Engineer: The starting design is a 70-residue minibinder against CymR, a helix-turn-helix transcriptional regulator from Staphylococcaceae.
Target sequence: MKISTRGRYGLYFMLTLAKDYGVKKRSVKSVATERDISDLYLEQIVANLKKDGLVKSTRGAYGGYELNFPPDEITVGQVFSAVEENIMIVDADNHETKNESFLWKRIRDAVNDVLDHTTLHDIVDNDTDDFDGYMFYI
Starting binder: PPPTPRERARNFAYRRYGEDQAEQFFLFRRWARANADRLGLDASGGDNALFADVDEAEFERLFDRMERDQ

Backbone model:
């Protein structure tokens, strides 16, 4: 199982906003610098988050981004949906004739269930470092 | 290329509420998933599966129903 760079950076941005929810707004540049991400790449990801309605921007010198909803109301699955992340669970091209699709569907459903029931609050409470740099192989 | 079902839902929400209220698109999808069985929607996949067979008239009825549920 592999989560793309787009998925990881989208989640990182949302977790950053979740930590600061109700306290301060964050600029794309400040988050990009913190994680050593291309400003331009992160801006594209954040544009998708904004179009999806998960975040809003405020203009001005002390402007920036904040969540539209409390961290306990936003799931990881919703974040991945907003950045159009498709988690790759299966090597795509082998054993079509072996009915292995039943197993992979069950695994995919289990992963999606976890994503749909894990909120940003759950992760912030448990330390966001758990997602920093990890790749998930199943 | 033609818009995906998810993009059609977003475009409808934007026409109804304005792009500055993008949170309405998020709330609509959350409501639609939570009520998928009674709405006759397929919540087994992503948003494109959820709205695959929804046309413009059905989007209008769904948004009207969401507002009545509130």
How does it sit?

Analyst: Mostly on its second helix. Binder Glu23, Phe26 and Leu27 gather around target Phe69, while binder Arg6, Phe25 and Arg29 converge on target Asp52. Binder Arg30 pairs with target Glu73. All structures and binding changes here are computational predictions, not observations.

Engineer: Binder Phe25 rests against target Asp52. Could p.Phe25Met boost predicted affinity?

Analyst: No, it likely reduces binding sharply. The model finds no reliable placement, perhaps because a flexible chain cannot replace the flat ring.

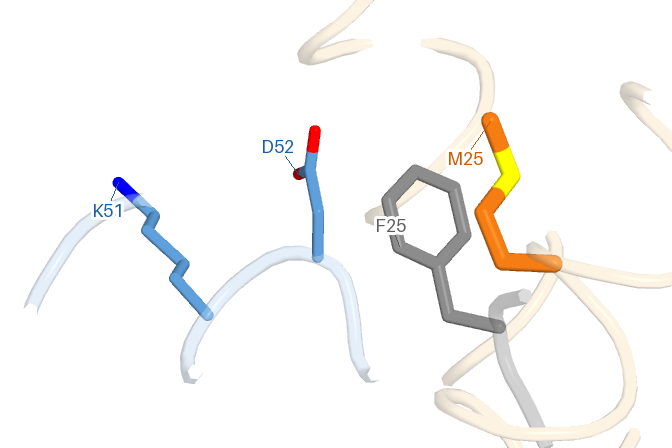
The p.Phe25Met site by target Lys51 and Asp52, with the old side chain gray, the new one orange and target residues blue. Each close-up shows one of several predicted models, with close polar atoms joined by dashes; the discussion ignores those that don't recur across predictions.

Engineer: Binder Phe26 touches target Gly53, Leu54, Phe69 and Gln78. Would I regret ordering p.Phe26Trp?

Analyst: Probably; predicted binding gets much worse, with no convincing pose. Tryptophan may be too bulky for that niche.

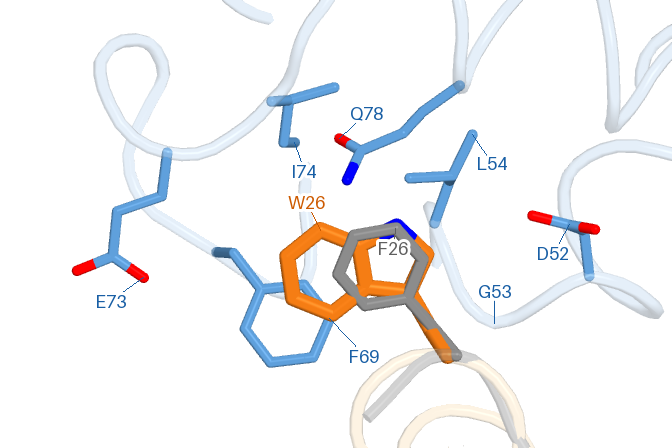
The p.Phe26Trp site with target Gly53, Leu54, Phe69 and Gln78.

Engineer: Binder Arg65, in helix four, has no steady target contact. In the model, does p.Arg65Glu tighten or loosen the complex?

Analyst: Neither; it is about unchanged. Glutamate makes no steady contact either, which probably explains why reversing the charge matters little. The parent sequence stays.

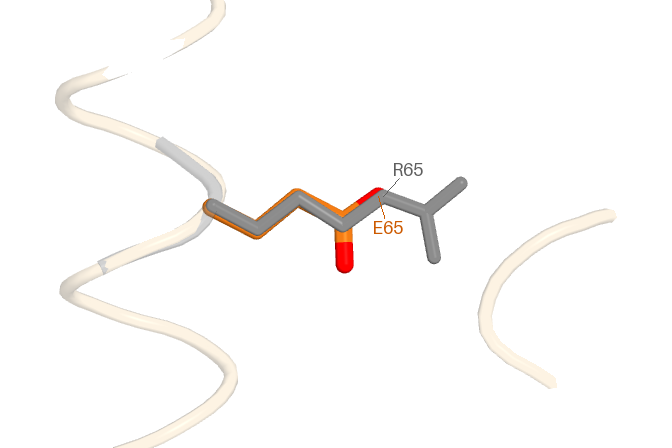
The p.Arg65Glu site, with no target residue near enough to draw.

Engineer: Back to binder Phe25, against target Asp52. Could p.Phe25Arg raise predicted affinity?

Analyst: No, it likely weakens binding greatly, and the placement becomes uncertain. A positive charge beside aspartate apparently cannot substitute for ring packing.

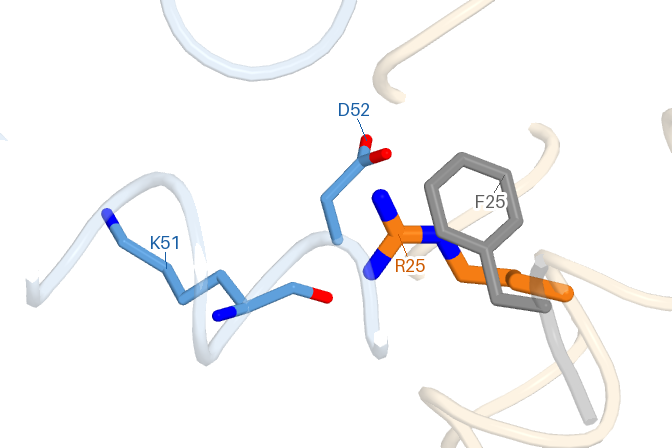
The p.Phe25Arg variant laid onto the earlier pose, by target Lys51 and Asp52.

Engineer: Binder Glu23 touches target Asn68 and Phe69, and Arg30 salt-bridges target Glu73. Would I regret p.Glu23Val with p.Arg30His?

Analyst: Probably; modelled binding falls steeply and no dependable pose emerges. Shorter, mostly neutral histidine may forfeit the bridge, but valine could share the blame.

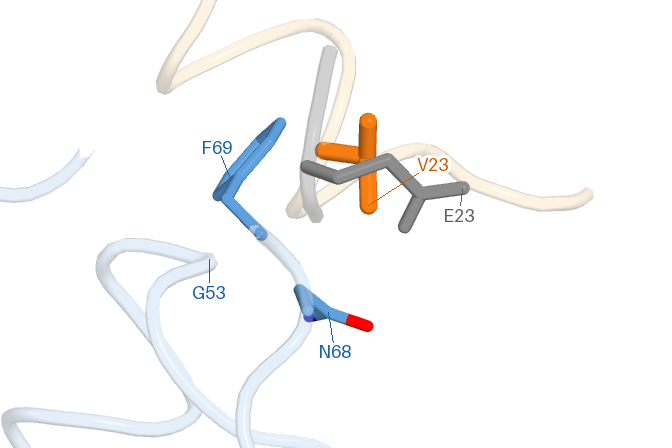
The p.Glu23Val site with target Gly53, Asn68 and Phe69.

Engineer: Binder Arg6 salt-bridges target Asp52 and hydrogen-bonds to the target's Ser81 backbone; Phe25 also meets Asp52. Does p.Arg6Leu with p.Phe25Trp tighten or loosen the modelled complex?

Analyst: It loosens it greatly, leaving no trustworthy pose. Leucine cannot make arginine's polar contacts, though this variant cannot separate the two mutations.

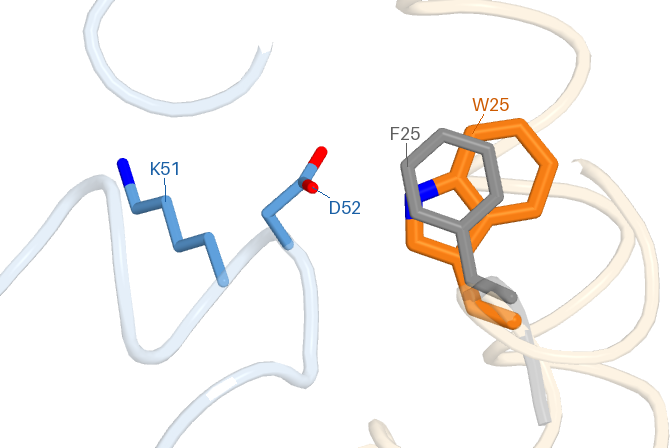
The p.Phe25Trp site with target Lys51 and Asp52.

Engineer: Could p.Arg6His with p.Gly46Leu boost predicted affinity? Binder Arg6 has those same polar contacts, and loop residue Gly46 has no steady partner.

Analyst: Yes, it likely boosts binding, and this becomes the parent sequence. His6 hydrogen-bonds to target Asp52, binder Arg10 gains a salt bridge there, and Leu46 packs against target Gly77. Plausibly, Asp52 stays satisfied while leucine adds nonpolar surface, but neither mutation can take sole credit.

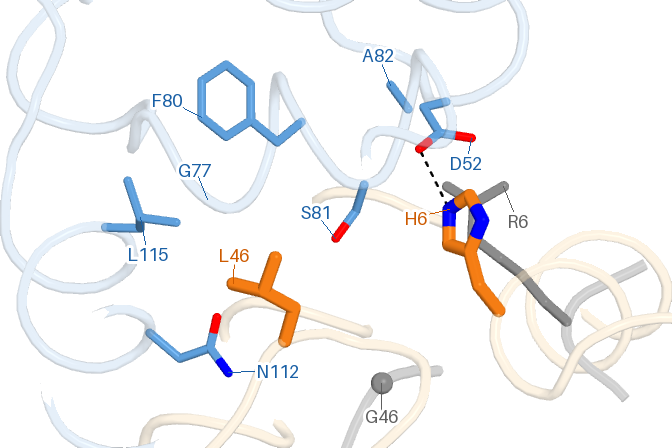
The p.Arg6His and p.Gly46Leu sites with target Asp52, Gly77, Phe80 and Ser81.

Engineer: Binder Phe25 still leans on target Asp52. Is p.Phe25Thr an order I'd regret?

Analyst: Probably; predicted binding gets worse. Threonine still touches Asp52, but binder Arg29 loses its hydrogen bond to that residue's backbone. A larger ring may help hold this cluster together.

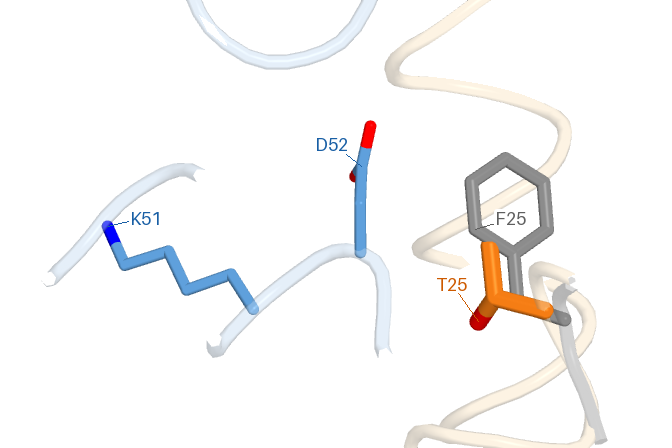
The p.Phe25Thr site with target Lys51 and Asp52.

Engineer: Binder Glu23 lies against target Phe69, and Leu46 against target Gly77. Does p.Glu23Arg with p.Leu46Gly tighten or loosen the computed complex?

Analyst: It loosens it. Arg23 keeps the Phe69 contact and salt-bridges target Glu73, but Gly46 only grazes target Ser81, and binder Phe25 and Leu27 lose their packing. The new bridge seemingly cannot offset those losses.

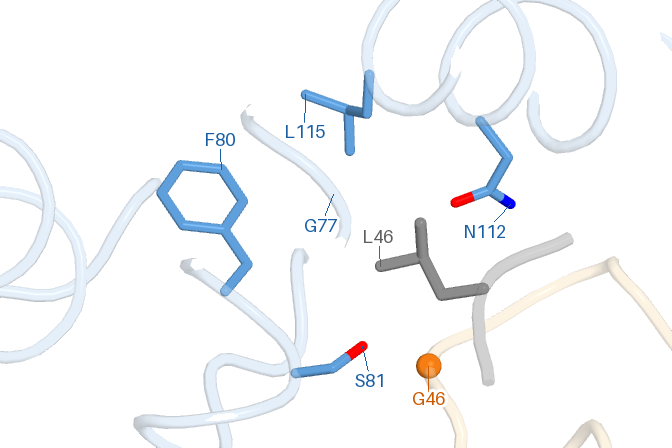
The p.Leu46Gly site with target Gly77, Ser81, Asn112 and Leu115.

Engineer: Binder His6 hydrogen-bonds to target Asp52, and Leu46 covers target Gly77. Could p.His6Leu with p.Leu46Ile improve predicted affinity?

Analyst: No, it likely cuts binding sharply, with no credible placement. Both variants with Leu6 fare badly, suggesting a need for polarity there, although isoleucine's branching might also fit poorly.

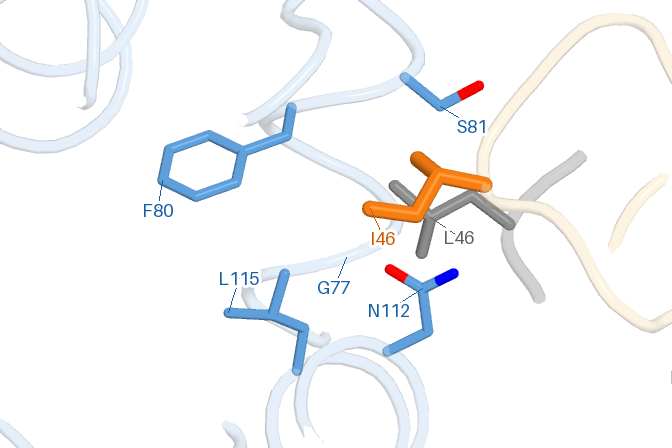
The p.Leu46Ile site with target Gly77, Phe80, Asn112 and Leu115.

Engineer: Binder His6 and Phe25 both contact target Asp52. Would I regret p.His6Ser with p.Phe25His?

Analyst: Probably; predicted binding is far worse. His25 still touches Asp52, but Ser6 has no steady partner, and binder Arg29 loses packing and a backbone hydrogen bond there. Two smaller side chains may leave Asp52 poorly enclosed.

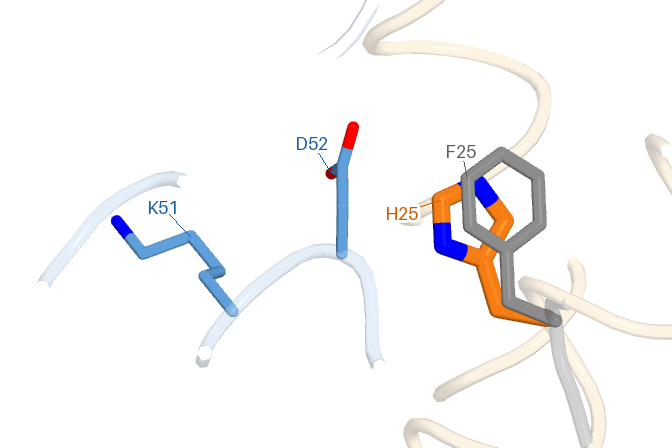
The p.Phe25His site with target Lys51 and Asp52.

Engineer: Binder Glu23 sits against target Phe69. In the model, does p.Glu23Tyr tighten or loosen things?

Analyst: The complex loosens. Tyrosine touches Phe69, but binder Leu27 no longer does, and Arg29 stops packing against target Asp52. The added ring may displace its neighbour.

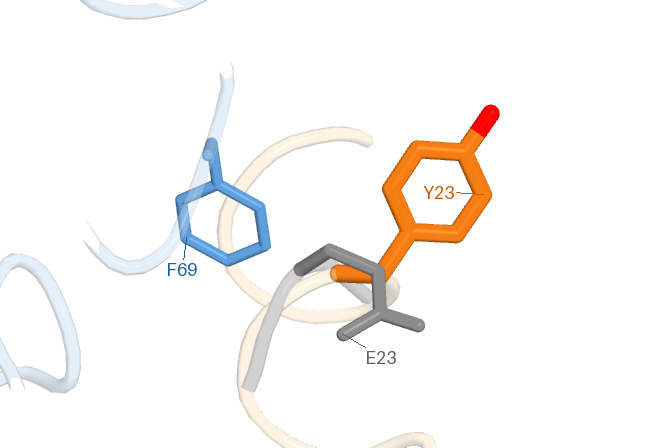
The p.Glu23Tyr site by target Phe69, with the old binder laid onto the new pose.

Engineer: Binder Gly45 just brushes target Asn112. Could p.Gly45Ala boost predicted affinity?

Analyst: No, it likely reduces binding drastically, and the pose becomes unreliable. So faint a contact doesn't explain that; the loop may need a backbone conformation that favors glycine.

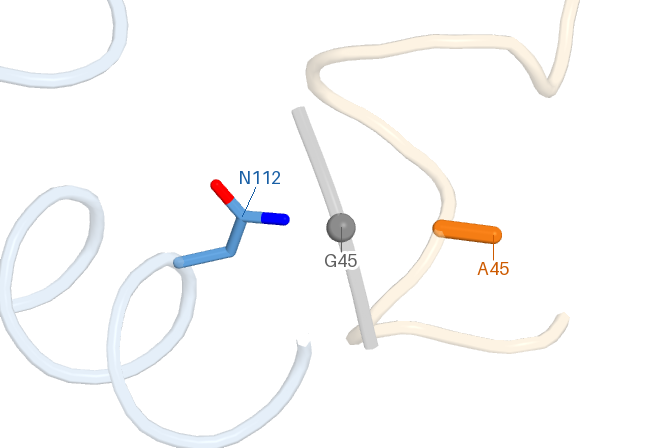
The p.Gly45Ala variant laid onto the earlier pose, by target Asn112.

Engineer: Binder Tyr14 hydrogen-bonds to the target's Lys51 backbone, and Ala22 skims target Lys50 through Gly53. Would I regret p.Tyr14Lys with p.Ala22Pro?

Analyst: No, predicted binding improves, making this the parent sequence. Lys14 has no steady contact, but Pro22 and binder Phe26 now pack against target Gly53, and the binder's Asn48 backbone hydrogen-bonds to target Ser81. Binder Arg29 loses its Asp52 salt bridge. Proline may seat the start of helix two snugly, though its contribution isn't isolated.

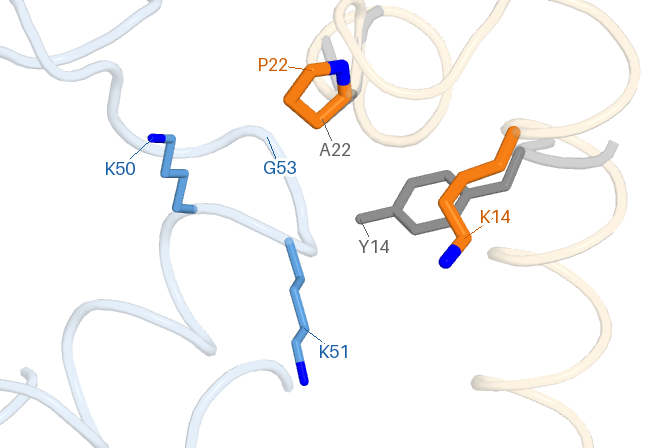
The p.Ala22Pro and p.Tyr14Lys sites with target Lys50, Lys51 and Gly53.

Engineer: Binder Leu27 packs against target Phe69, while Asp47 lightly touches target Gln78 and Ser81. Does p.Leu27Met with p.Asp47Val tighten or loosen the modelled complex?

Analyst: It loosens it greatly. Met27 retains Phe69 and Val47 meets target Phe80 and Ser81, but binder His6 and Arg29 gain Ser81 contacts while losing some with target Asp52. That looks like a poor trade.

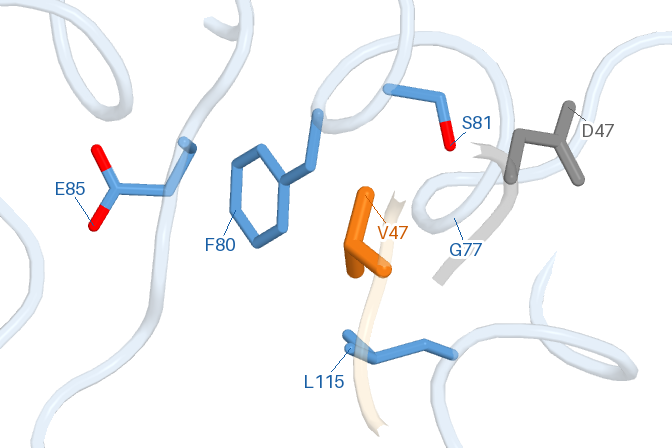
The p.Asp47Val site by target Phe80 and Ser81, with the old binder laid onto the new pose.

Engineer: Binder Glu23 touches target Phe69, and Leu46 now lies against target Gly77, Asn112 and Leu115. Could p.Glu23Trp with p.Leu46Asn raise predicted affinity?

Analyst: No, it likely lowers it steeply. Trp23 keeps Phe69, but Asn46 leaves leucine's patch and merely grazes target Ser81, Glu85 and Asn86. Lost nonpolar packing is a plausible cause, as is extra bulk at binder position 23.

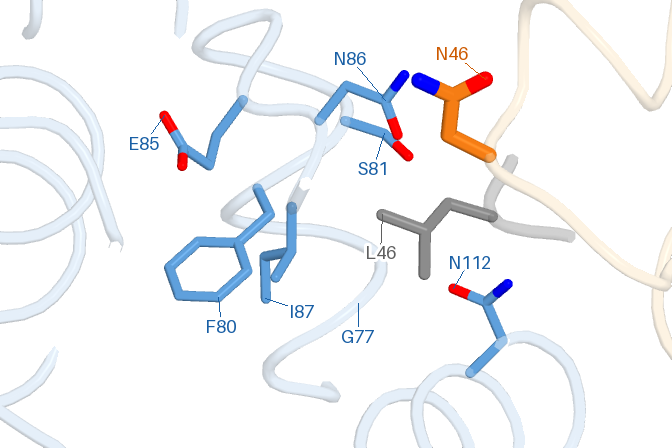
The p.Leu46Asn site with target Gly77, Ser81, Glu85, Asn86 and Asn112.

Engineer: Binder Phe25 remains against target Asp52. Would I regret p.Phe25Trp on its own?

Analyst: No, predicted binding improves, and it joins the parent sequence. Trp25 both packs against Asp52 and hydrogen-bonds to it. Binder Arg29 regains its salt bridge there, and Thr4 engages target Glu84. Indole probably suits because it combines a broad ring with a donor. That points toward Leu6 as the trouble in the earlier pairing, though the background also differs.

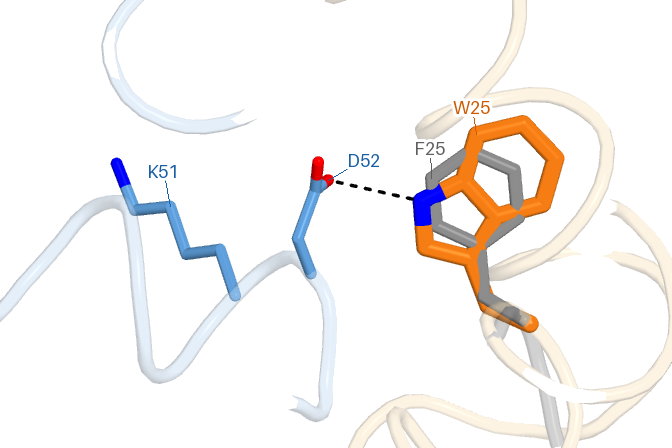
The p.Phe25Trp site with target Lys51 and Asp52.

Engineer: Binder Phe26 contacts target Leu54, Phe69 and Gln78, and Arg30 pairs with target Glu73. Does p.Phe26His with p.Arg30Lys tighten or loosen the computed complex?

Analyst: It loosens it greatly. His26 keeps Phe69 and hydrogen-bonds to Gln78 and the Glu73 backbone, but loses Leu54, while Lys30 finds no steady partner. Those hydrogen bonds apparently cannot replace nonpolar packing and a salt bridge.

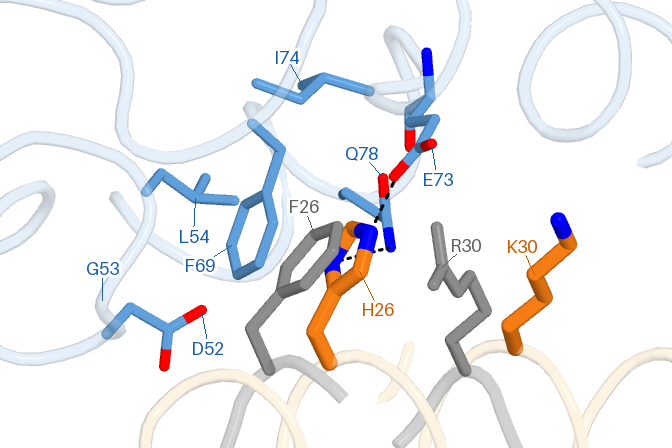
The p.Phe26His and p.Arg30Lys sites with target Leu54, Phe69, Glu73 and Gln78.

Engineer: Binder Pro22 rests on target Gly53. Could p.Pro22Ile boost predicted affinity?

Analyst: No, it likely reduces binding sharply. Ile22 touches target Asp52 and Gly53, but the pose shifts, separating binder Thr4 from target Glu84 and ending His6's packing against Asp52. Isoleucine may be too bulky for this close approach.

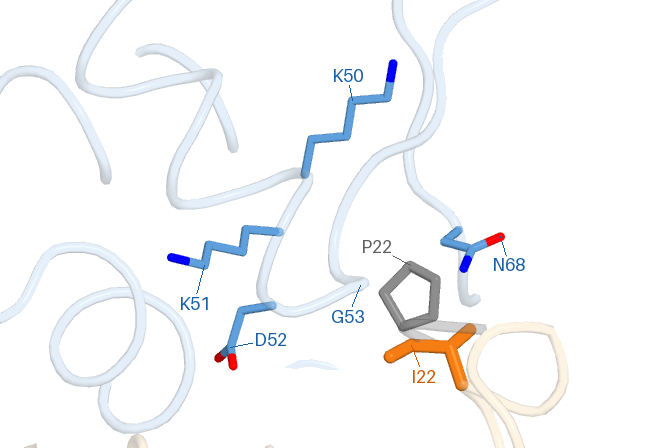
The p.Pro22Ile site with target Lys51, Asp52 and Gly53.

Engineer: Which design comes out best overall?

Analyst: The one carrying p.Arg6His, p.Tyr14Lys, p.Ala22Pro, p.Phe25Trp and p.Gly46Leu. It is predicted to bind far better than the start, with a confidently modelled interface.
Final binder: PPPTPHERARNFAKRRYGEDQPEQWFLFRRWARANADRLGLDASGLDNALFADVDEAEFERLFDRMERDQ

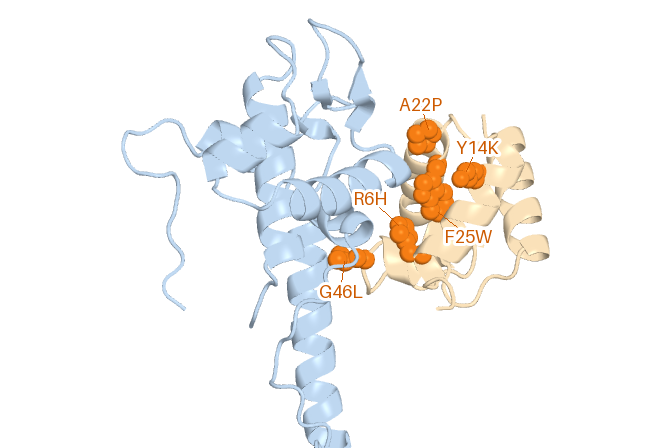
The whole final complex, with the target pale blue, the binder pale orange and side chains that differ from the start as orange spheres.

Engineer: So what does this target want from a binder?

Analyst: The predictions favor surrounding target Asp52 with hydrogen-bond donors and positive charge: binder His6, Arg10, Trp25 and Arg29. Position 25 does best with a large aromatic ring. Target Phe69 suits nonpolar packing from binder Phe26 and Leu27, with Glu23 alongside, and target Gly53 suits a compact residue such as Pro22.

At the edges, they favor binder Arg30 and Arg33 opposite target Glu73 and Asp116. They also favor flexible Gly45 followed by Leu46, which covers target Gly77, Asn112 and Leu115.

On the binder, they argue against tryptophan at 26, isoleucine at 22, tyrosine at 23, alanine at 45, and methionine, arginine or threonine at 25. Leucine or serine at 6 and replacements for Arg30 or Leu46 also look unfavorable, though only from paired mutations. Above all, they disfavor gaining a new contact at the expense of the clusters around target Asp52 and Phe69.